# Mutating a minibinder against a MerR-family transcriptional regulator

The starting design was a 77-residue helical minibinder set against a MerR-family transcriptional regulator from Bacillota, of which the sequence here may be a single domain.

Target: MYSIGKLCREFSLSRSTLLYYDTIGLLTASERTQVNYRQYSEEDKKRLGQICAFREAGVPLNQIKDILDADEGMNESTILERRLNKLNQEIRYLRLQQKLIVEMLKGKNLTDKKMLMDSQTFISILKSTGLDDETLNYLHIQFEKNSPDSHQFFLEFLGLADEEIKHIRECCLQAEKRS

Starting design: SRRMRLMVEIIMDTFKAPTSGEPERDLKKVREKHGVTERQFIEAAKRAMKRFGIPLGSPLSTLLVPVLAFFEVVLNQ

Co-folded model of the target and the binder:
Amino acid sequence: MYSIGKLCREFSLSRSTLLYYDTIGLLTASERTQVNYRQYSEEDKKRLGQICAFREAGVPLNQIKDILDADEGMNESTILERRLNKLNQEIRYLRLQQKLIVEMLKGKNLTDKKMLMDSQTFISILKSTGLDDETLNYLHIQFEKNSPDSHQFFLEFLGLADEEIKHIRECCLQAEKRS
Amino acid sequence: SRRMRLMVEIIMDTFKAPTSGEPERDLKKVREKHGVTERQFIEAAKRAMKRFGIPLGSPLSTLLVPVLAFFEVVLNQ
């Protein structure tokens, strides 16, 4: 059995936080002492560990309670994977909102060249960060060596023509054989 | 050079074909590999988008922003 003070120290939580968890039914002490002090079981400590893991992942308390109460057998890894999937969906939605706001702020200039990203702009921005031609050449060689499928994806993503892609990859294979 | 190798590694990590269909899960692995916290990454991504005027919703910008964020955090450590 664990006192509230011991759990606070072990999990770096305030007493007010644990008392709030009790108030909202997220974590309720299993027992109380003769003088009405809260006592937490090993199962309570395990549940607090799950709560803390969800908190560190940024899951709101109401969602933590709902997940933990609805899933008797769900392990911590599965719960965090569900949260990550929700985060991915929220991020996609927020990026759409950002796009709409940018369009509203720029008005009639939404079709301006700066609003469109092409391979030349992509590479130009990378070069402005210090990625020189030597580093770019090394990138292609290492990409082909380590993951040909990812290299093909990268070149297609940049919008290069099929013949340009074949040429670049052939050059990388020649350089790879020398090393 | 160490800088050149890190830049190349970051780009390759970011452009690996997704294995899970969950791009944030793949991105978390890249952050952990390079010792980048989520807070550091998000703030660097915001700065990169503002600095370069990167438009949202383009497939190129969706992958470019993570690369620039990692460059800022990793190459300046």

All structures and binding effects reported here were calculated, and none was measured.

The binder met a largely hydrophobic surface, mainly through helices 1 and 4. On helix 1, M4, M7, V8, I11 and M12 lay along the target from G130 to F143, and F15 sat against the target's F122, F143 and F154. On helix 4, L60, L63, L64, L68 and F71 covered target M117, D118, F122, I125, L126, T129 and F157. Between these helices, the binder's F52 and P55 reached target I125 and M115, respectively. Each trial mutated the current lead, the best design up to that point.

## Trial 1: F71->M

The binder's F71, on helix 4, rested against target T129. Following F71->M, the target was predicted to be bound about as well as by the starting design, which remained the current lead.

Methionine only grazed target L126 and T129, the pose shifted, and binder V8 lost target Q142. The aromatic ring apparently contributed little at this edge of the interface.

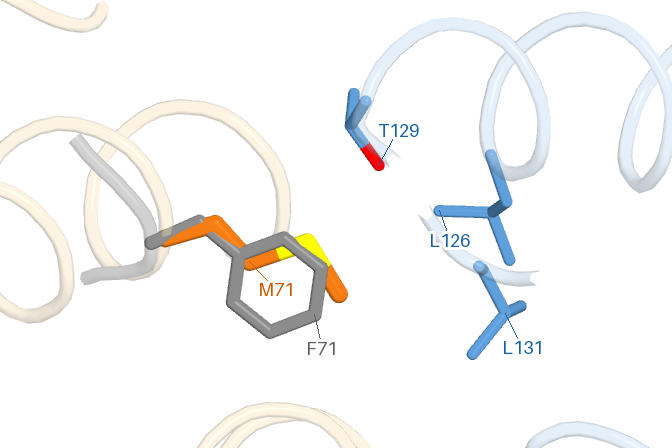
F71->M near target L126, T129 and L131, with the old side chain in gray, the new one in orange and target residues in blue. These views use one predicted model apiece and draw its polar contacts as dashes; the discussion ignores those that don't recur across predictions.

## Trial 2: K50->R and E72->D

Neither K50 on binder helix 3 nor E72 on helix 4 had a steady contact with the target. The pair of mutations was computed to be affinity-neutral and was not kept.

The pose shifted, but neither new residue engaged the target. Both substitutions preserved charge away from the interface, which probably explained their lack of effect.

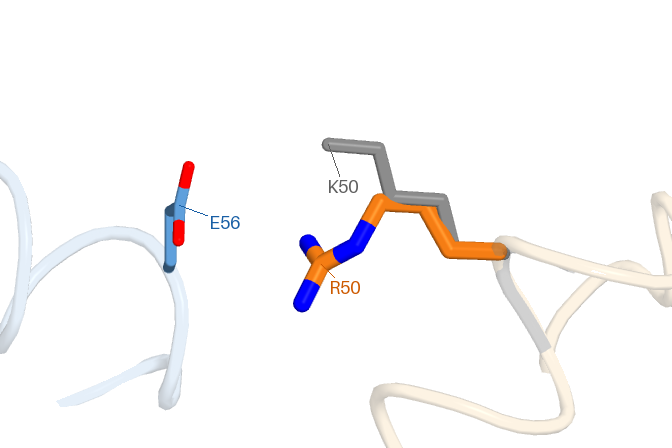
K50->R and target E56, with the old binder superposed on the new pose.

## Trial 3: P18->Y and I54->V

The binder's P18, on helix 1, and I54, in the loop before helix 4, both lacked steady target contacts. For the binder carrying P18->Y and I54->V, modelled association was favored over that of the current lead, and both mutations were carried forward.

In a shifted pose, V54 packed against target M117, while Y18 had no consistent partner. Replacing proline restores a backbone amide hydrogen and may have steadied helix 1, but this trial could not separate the two mutations.

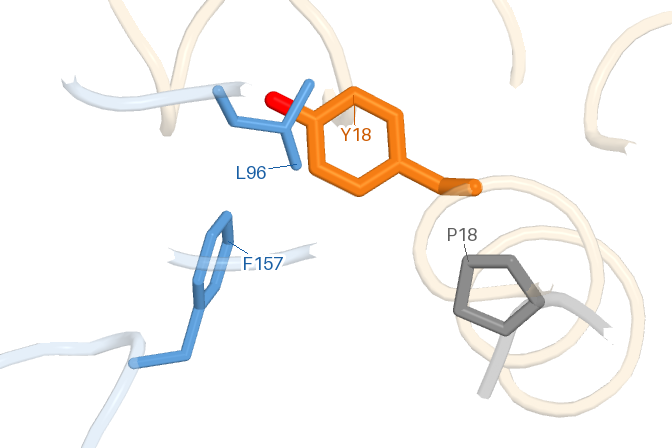
P18->Y beside target L96 and F157, with the old binder superposed on the new pose.

## Trial 4: M7->L

On binder helix 1, M7 lay against the target's loop residues G130 and L131. M7->L gave a predicted equivalent of the current lead, so methionine stayed.

Leucine packed against target T135 instead. One hydrophobic contact seems to have compensated for the other.

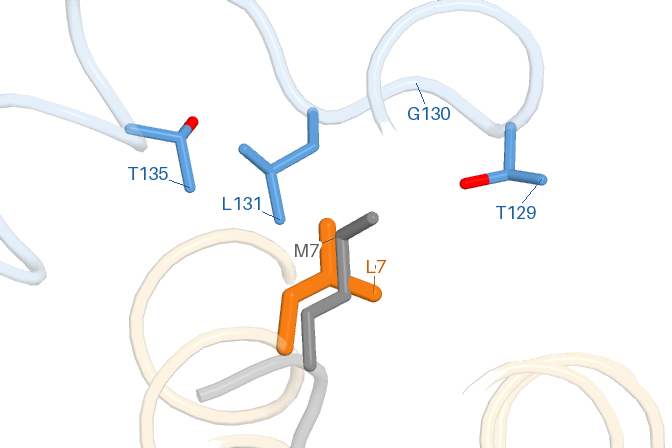
M7->L with target T129, G130, L131 and T135.

## Trial 5: S58->T and L64->N

The binder's loop residue S58 brushed target L100 and M117, while L64 on helix 4 nestled among target M117, F122, I125 and L126. For predicted binding, the two mutations together were harmful, and they were discarded.

T58 made no steady contact. N64 hydrogen-bonded to the backbone of target L116 and kept M117, but gave up the other three partners. The pose shifted, and binder L60 lost target D118 and F122. A polar amide on a hydrophobic patch was the likelier cause, although neither mutation was tested alone.

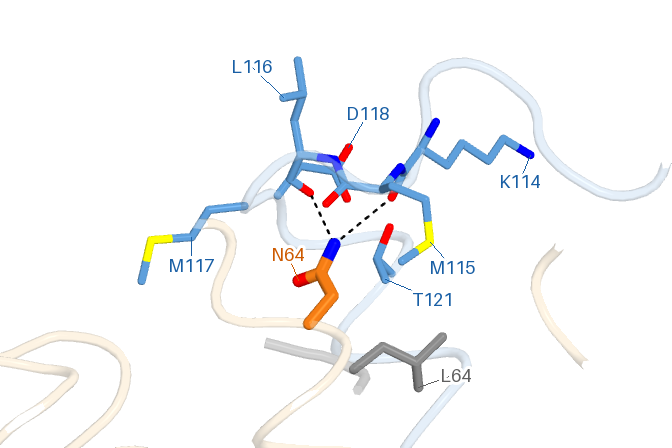
L64->N and target K114 to D118 and T121, with the old binder superposed on the new pose.

## Trial 6: K16->Q and S61->A

K16 on binder helix 1 had no stable target contact, and S61 on helix 4 sat against target M117. Following K16->Q and S61->A, the target was expected to be bound better than by the current lead, which this design replaced.

The pose shifted, Q16 lightly touched target F143 and S150, and A61 had no steady partner. These contacts did not explain the gain. Alanine's preference for helices or the removal of a charge near target F143 could have contributed.

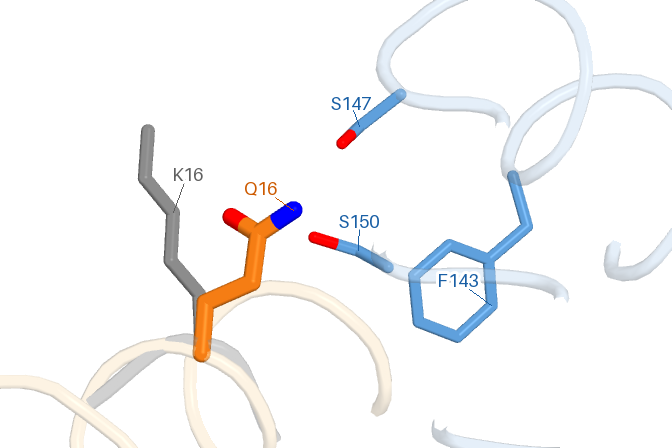
K16->Q near target F143, S147 and S150, with the old binder superposed on the new pose.

## Trial 7: E22->R

E22, in the loop after binder helix 1, made no lasting contact with the target. E22->R was predicted to reduce affinity and was dropped.

Arginine made no such contact either, leaving the loss unexplained. The charge reversal may have disturbed the binder itself or its longer-range electrostatics.

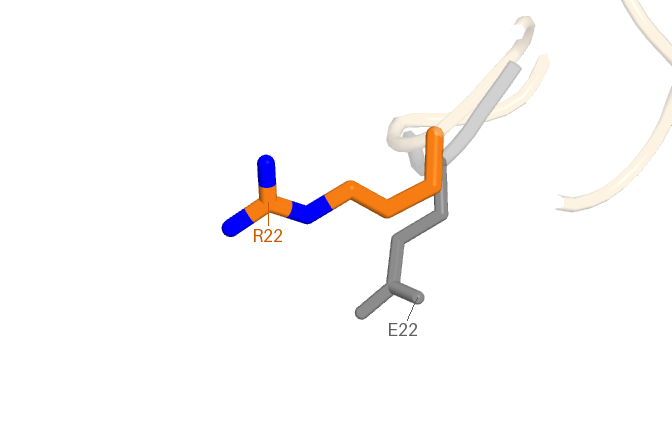
E22->R with the old binder superposed on the new pose and no target residue close enough to draw.

## Trial 8: M4->R and E24->D

The binder's M4, early in helix 1, packed against target E134, T135 and Y138, and E24 on helix 2 met target N88. With M4->R and E24->D, computed association was on par with the current lead, and neither was retained.

R4 kept methionine's partners, formed salt bridges with target D132 and E134, and hydrogen-bonded to T135. D24 lay against target K86 in the shifted pose. Salt bridges must repay the cost of shedding water, which may be why they brought no net advantage.

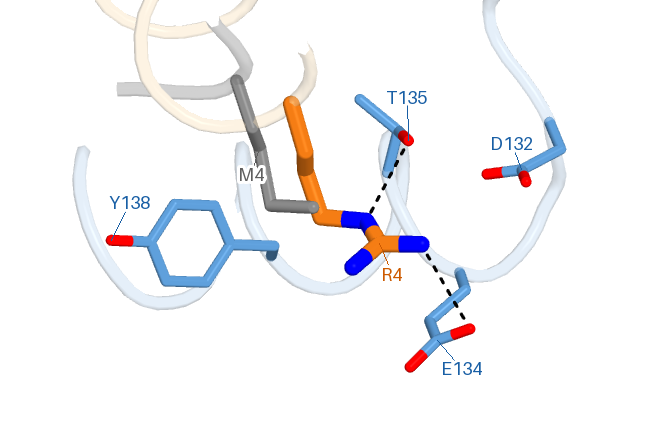
M4->R with target D132, E134, T135 and Y138.

## Trial 9: M4->R and P59->D

The binder's M4, on target E134, T135 and Y138, was again mutated, now with P59, which touched target F157 from the start of helix 4. Relative to the current lead, the result was modelled as an equivalent binder, and it was not adopted.

The pose shifted. R4 again preserved the packing, paired with target E134 and hydrogen-bonded to T135, while D59 stayed on target F157. Two level results suggested that arginine was merely tolerated, though a second mutation could have masked its effect each time.

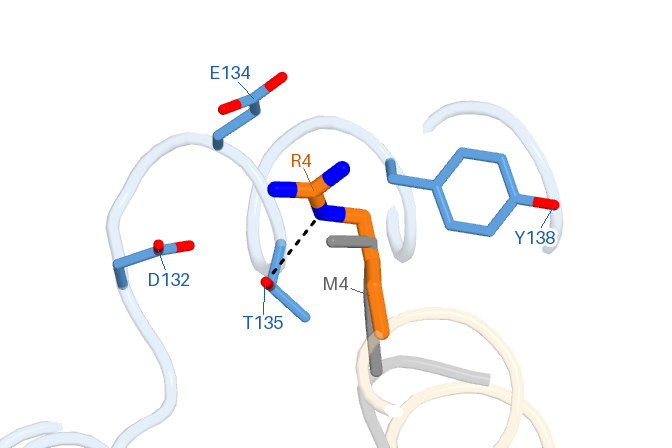
M4->R, from the variant that also carried P59->D, with target D132, E134, T135 and Y138.

## Trial 10: V54->I

In the current lead, the binder's loop residue V54 no longer held a steady target contact. For predicted binding, restoring the original isoleucine was inconsequential, and valine stayed.

I54 packed against target M117 without evident benefit. Either branched side chain appeared adequate, pointing indirectly to P18->Y as the source of the gain in trial 3.

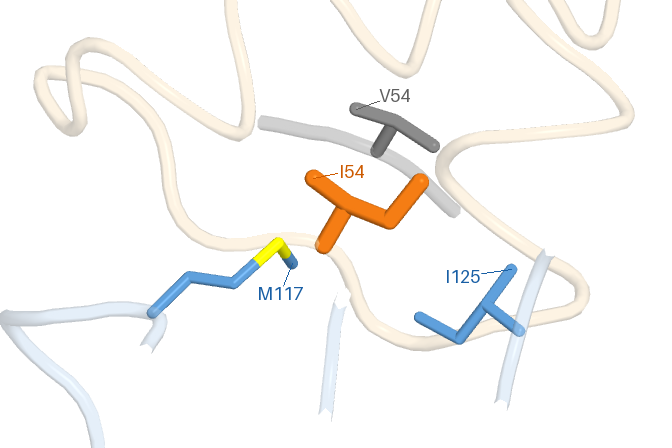
V54->I with target M117 and I125.

## Trial 11: K50->R

The binder's K50, still without a steady target partner on helix 3, was now mutated alone. Following K50->R, the target was predicted to be bound as well as by the current lead, which was left unchanged.

R50 remained off the interface, although binder L60 picked up target S119. As in trial 2, the choice of basic residue seemed unimportant.

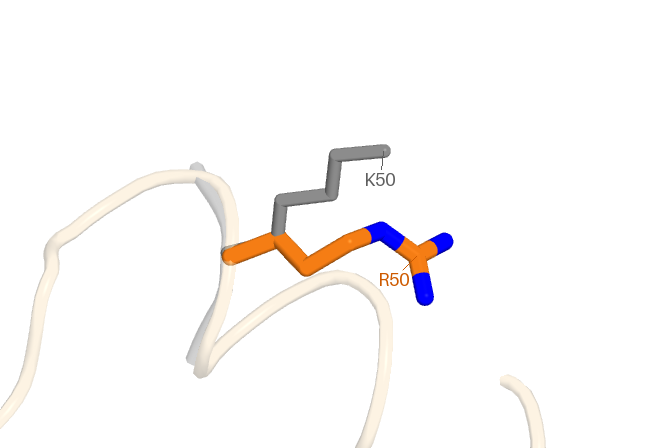
K50->R with the old binder superposed on the new pose and no target residue within drawing range.

## Trial 12: L63->A

L63 on binder helix 4 contacted target F122 and F157. L63->A was computed to be affinity-reducing and was rejected.

Alanine kept target F157 but no longer reached F122. As the pose shifted, binder L60 lost target L158 and binder F71 regained target T129. Leucine's bulk was probably needed to fill the space between the two aromatic rings.

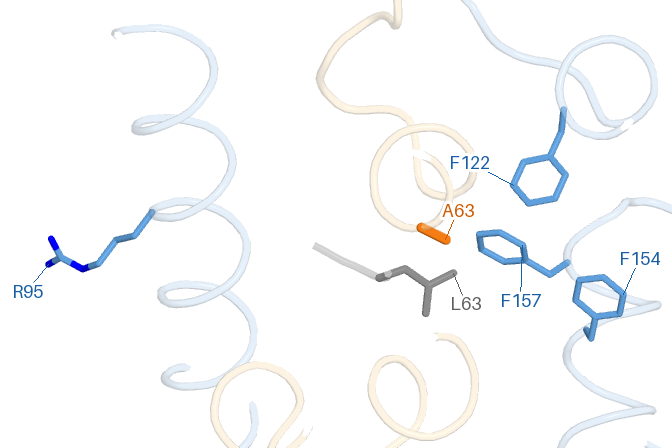
L63->A with target R95, F122, F154 and F157.

## Trial 13: R3->N and M4->W

On binder helix 1, R3 skimmed target T129, and M4 lay on target E134, T135 and Y138. For the binder carrying R3->N and M4->W, predicted association was disfavored relative to the current lead, so neither was kept.

N3 had no steady contact, and W4 retained only target T135 and Y138. In the shifted pose, binder R5 lost target Y138 and binder M7 lost target G130, while binder F71 gained target T129. A rigid indole may fit less well than flexible methionine or arginine, but R3->N could also have been responsible.

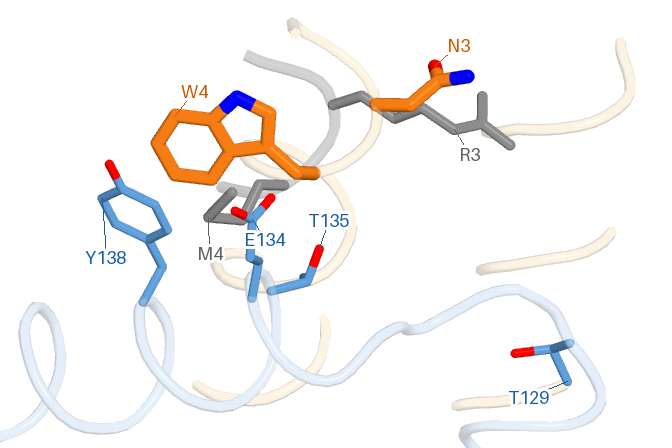
M4->W and R3->N with target T129, E134, T135 and Y138.

## Trial 14: L60->A

L60 on binder helix 4 was surrounded by target D118, F122, F157 and L158. In the prediction, L60->A made a poorer binder than the current lead, and leucine was retained.

Alanine touched only target M117, and the pose shifted. Binder F15 gained target F122, and binder T19 packed against and hydrogen-bonded to target S150. However, the binder's M4, R5 and V8 lost target E134, Y138 and Q142, respectively. Leucine likely served as an anchor that also helped to seat helix 1.

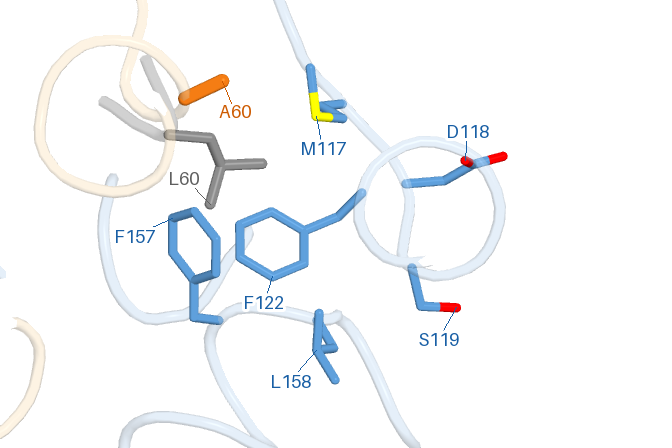
L60->A with target M117, D118, S119, F122, F157 and L158.

## Trial 15: P66->L

P66, within binder helix 4, made only glancing contact with target R95. For modelled binding, P66->L was beneficial, and the variant became the current lead.

L66 had no steady target contact, but the pose shifted, bringing the binder's Y18, T19 and P55 onto target L96, F157 and M115, respectively. The benefit was probably indirect: proline tends to kink a helix, and replacing it may have improved how the binder sat.

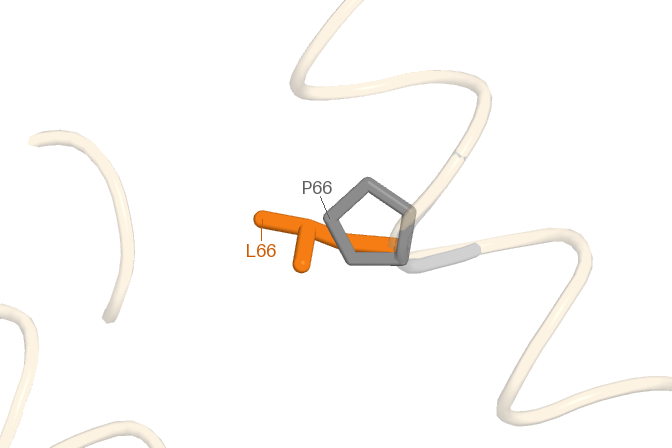
P66->L with the old binder superposed on the new pose and no target residue near enough to show.

## The final design

The best design overall carried K16->Q, P18->Y, I54->V, S61->A and P66->L.

Final sequence: SRRMRLMVEIIMDTFQAYTSGEPERDLKKVREKHGVTERQFIEAAKRAMKRFGVPLGSPLATLLVLVLAFFEVVLNQ

It was predicted to bind far better than the starting design, with a confidently modelled interface. Binder Y18 now packed against target L96 and F157 and made a backbone hydrogen bond to target R92, while binder A61 rested on target M117.

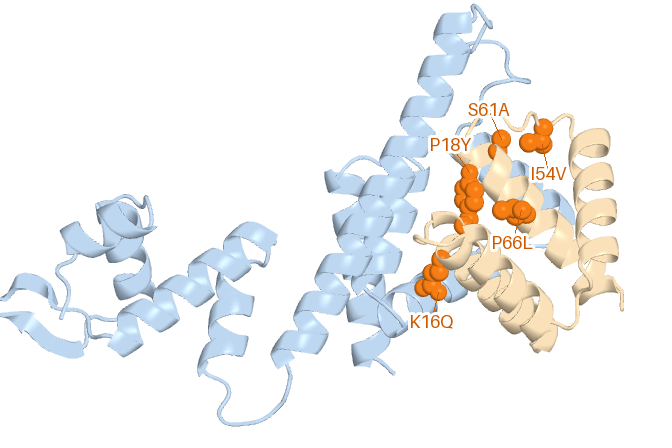
The final complex, with the target in pale blue, the binder in pale orange and side chains that differ from the start as orange spheres.

## What the target wants from a binder

The predictions favored leucine-sized hydrophobic side chains at binder positions 60 and 63, and probably 64, covering the target patch around M117, F122, I125, L126 and F157. On binder helix 1, V8, I11, M12 and F15 formed a nonpolar face against target Y138, L139, F143, F153 and F154, though none was mutated. Flexible methionine or arginine suited binder position 4, and positions 7, 54 and 71 accepted similar hydrophobic residues.

The modelled gains came from outside these anchors, with leucine replacing the binder's helical proline at 66, probably tyrosine replacing that at 18, and glutamine at 16 paired with alanine at 61. The predictions argued against alanine at 60 or 63 and arginine at 22, and less certainly against asparagine at 64 or tryptophan at 4. Added salt bridges at the rim brought no computed advantage.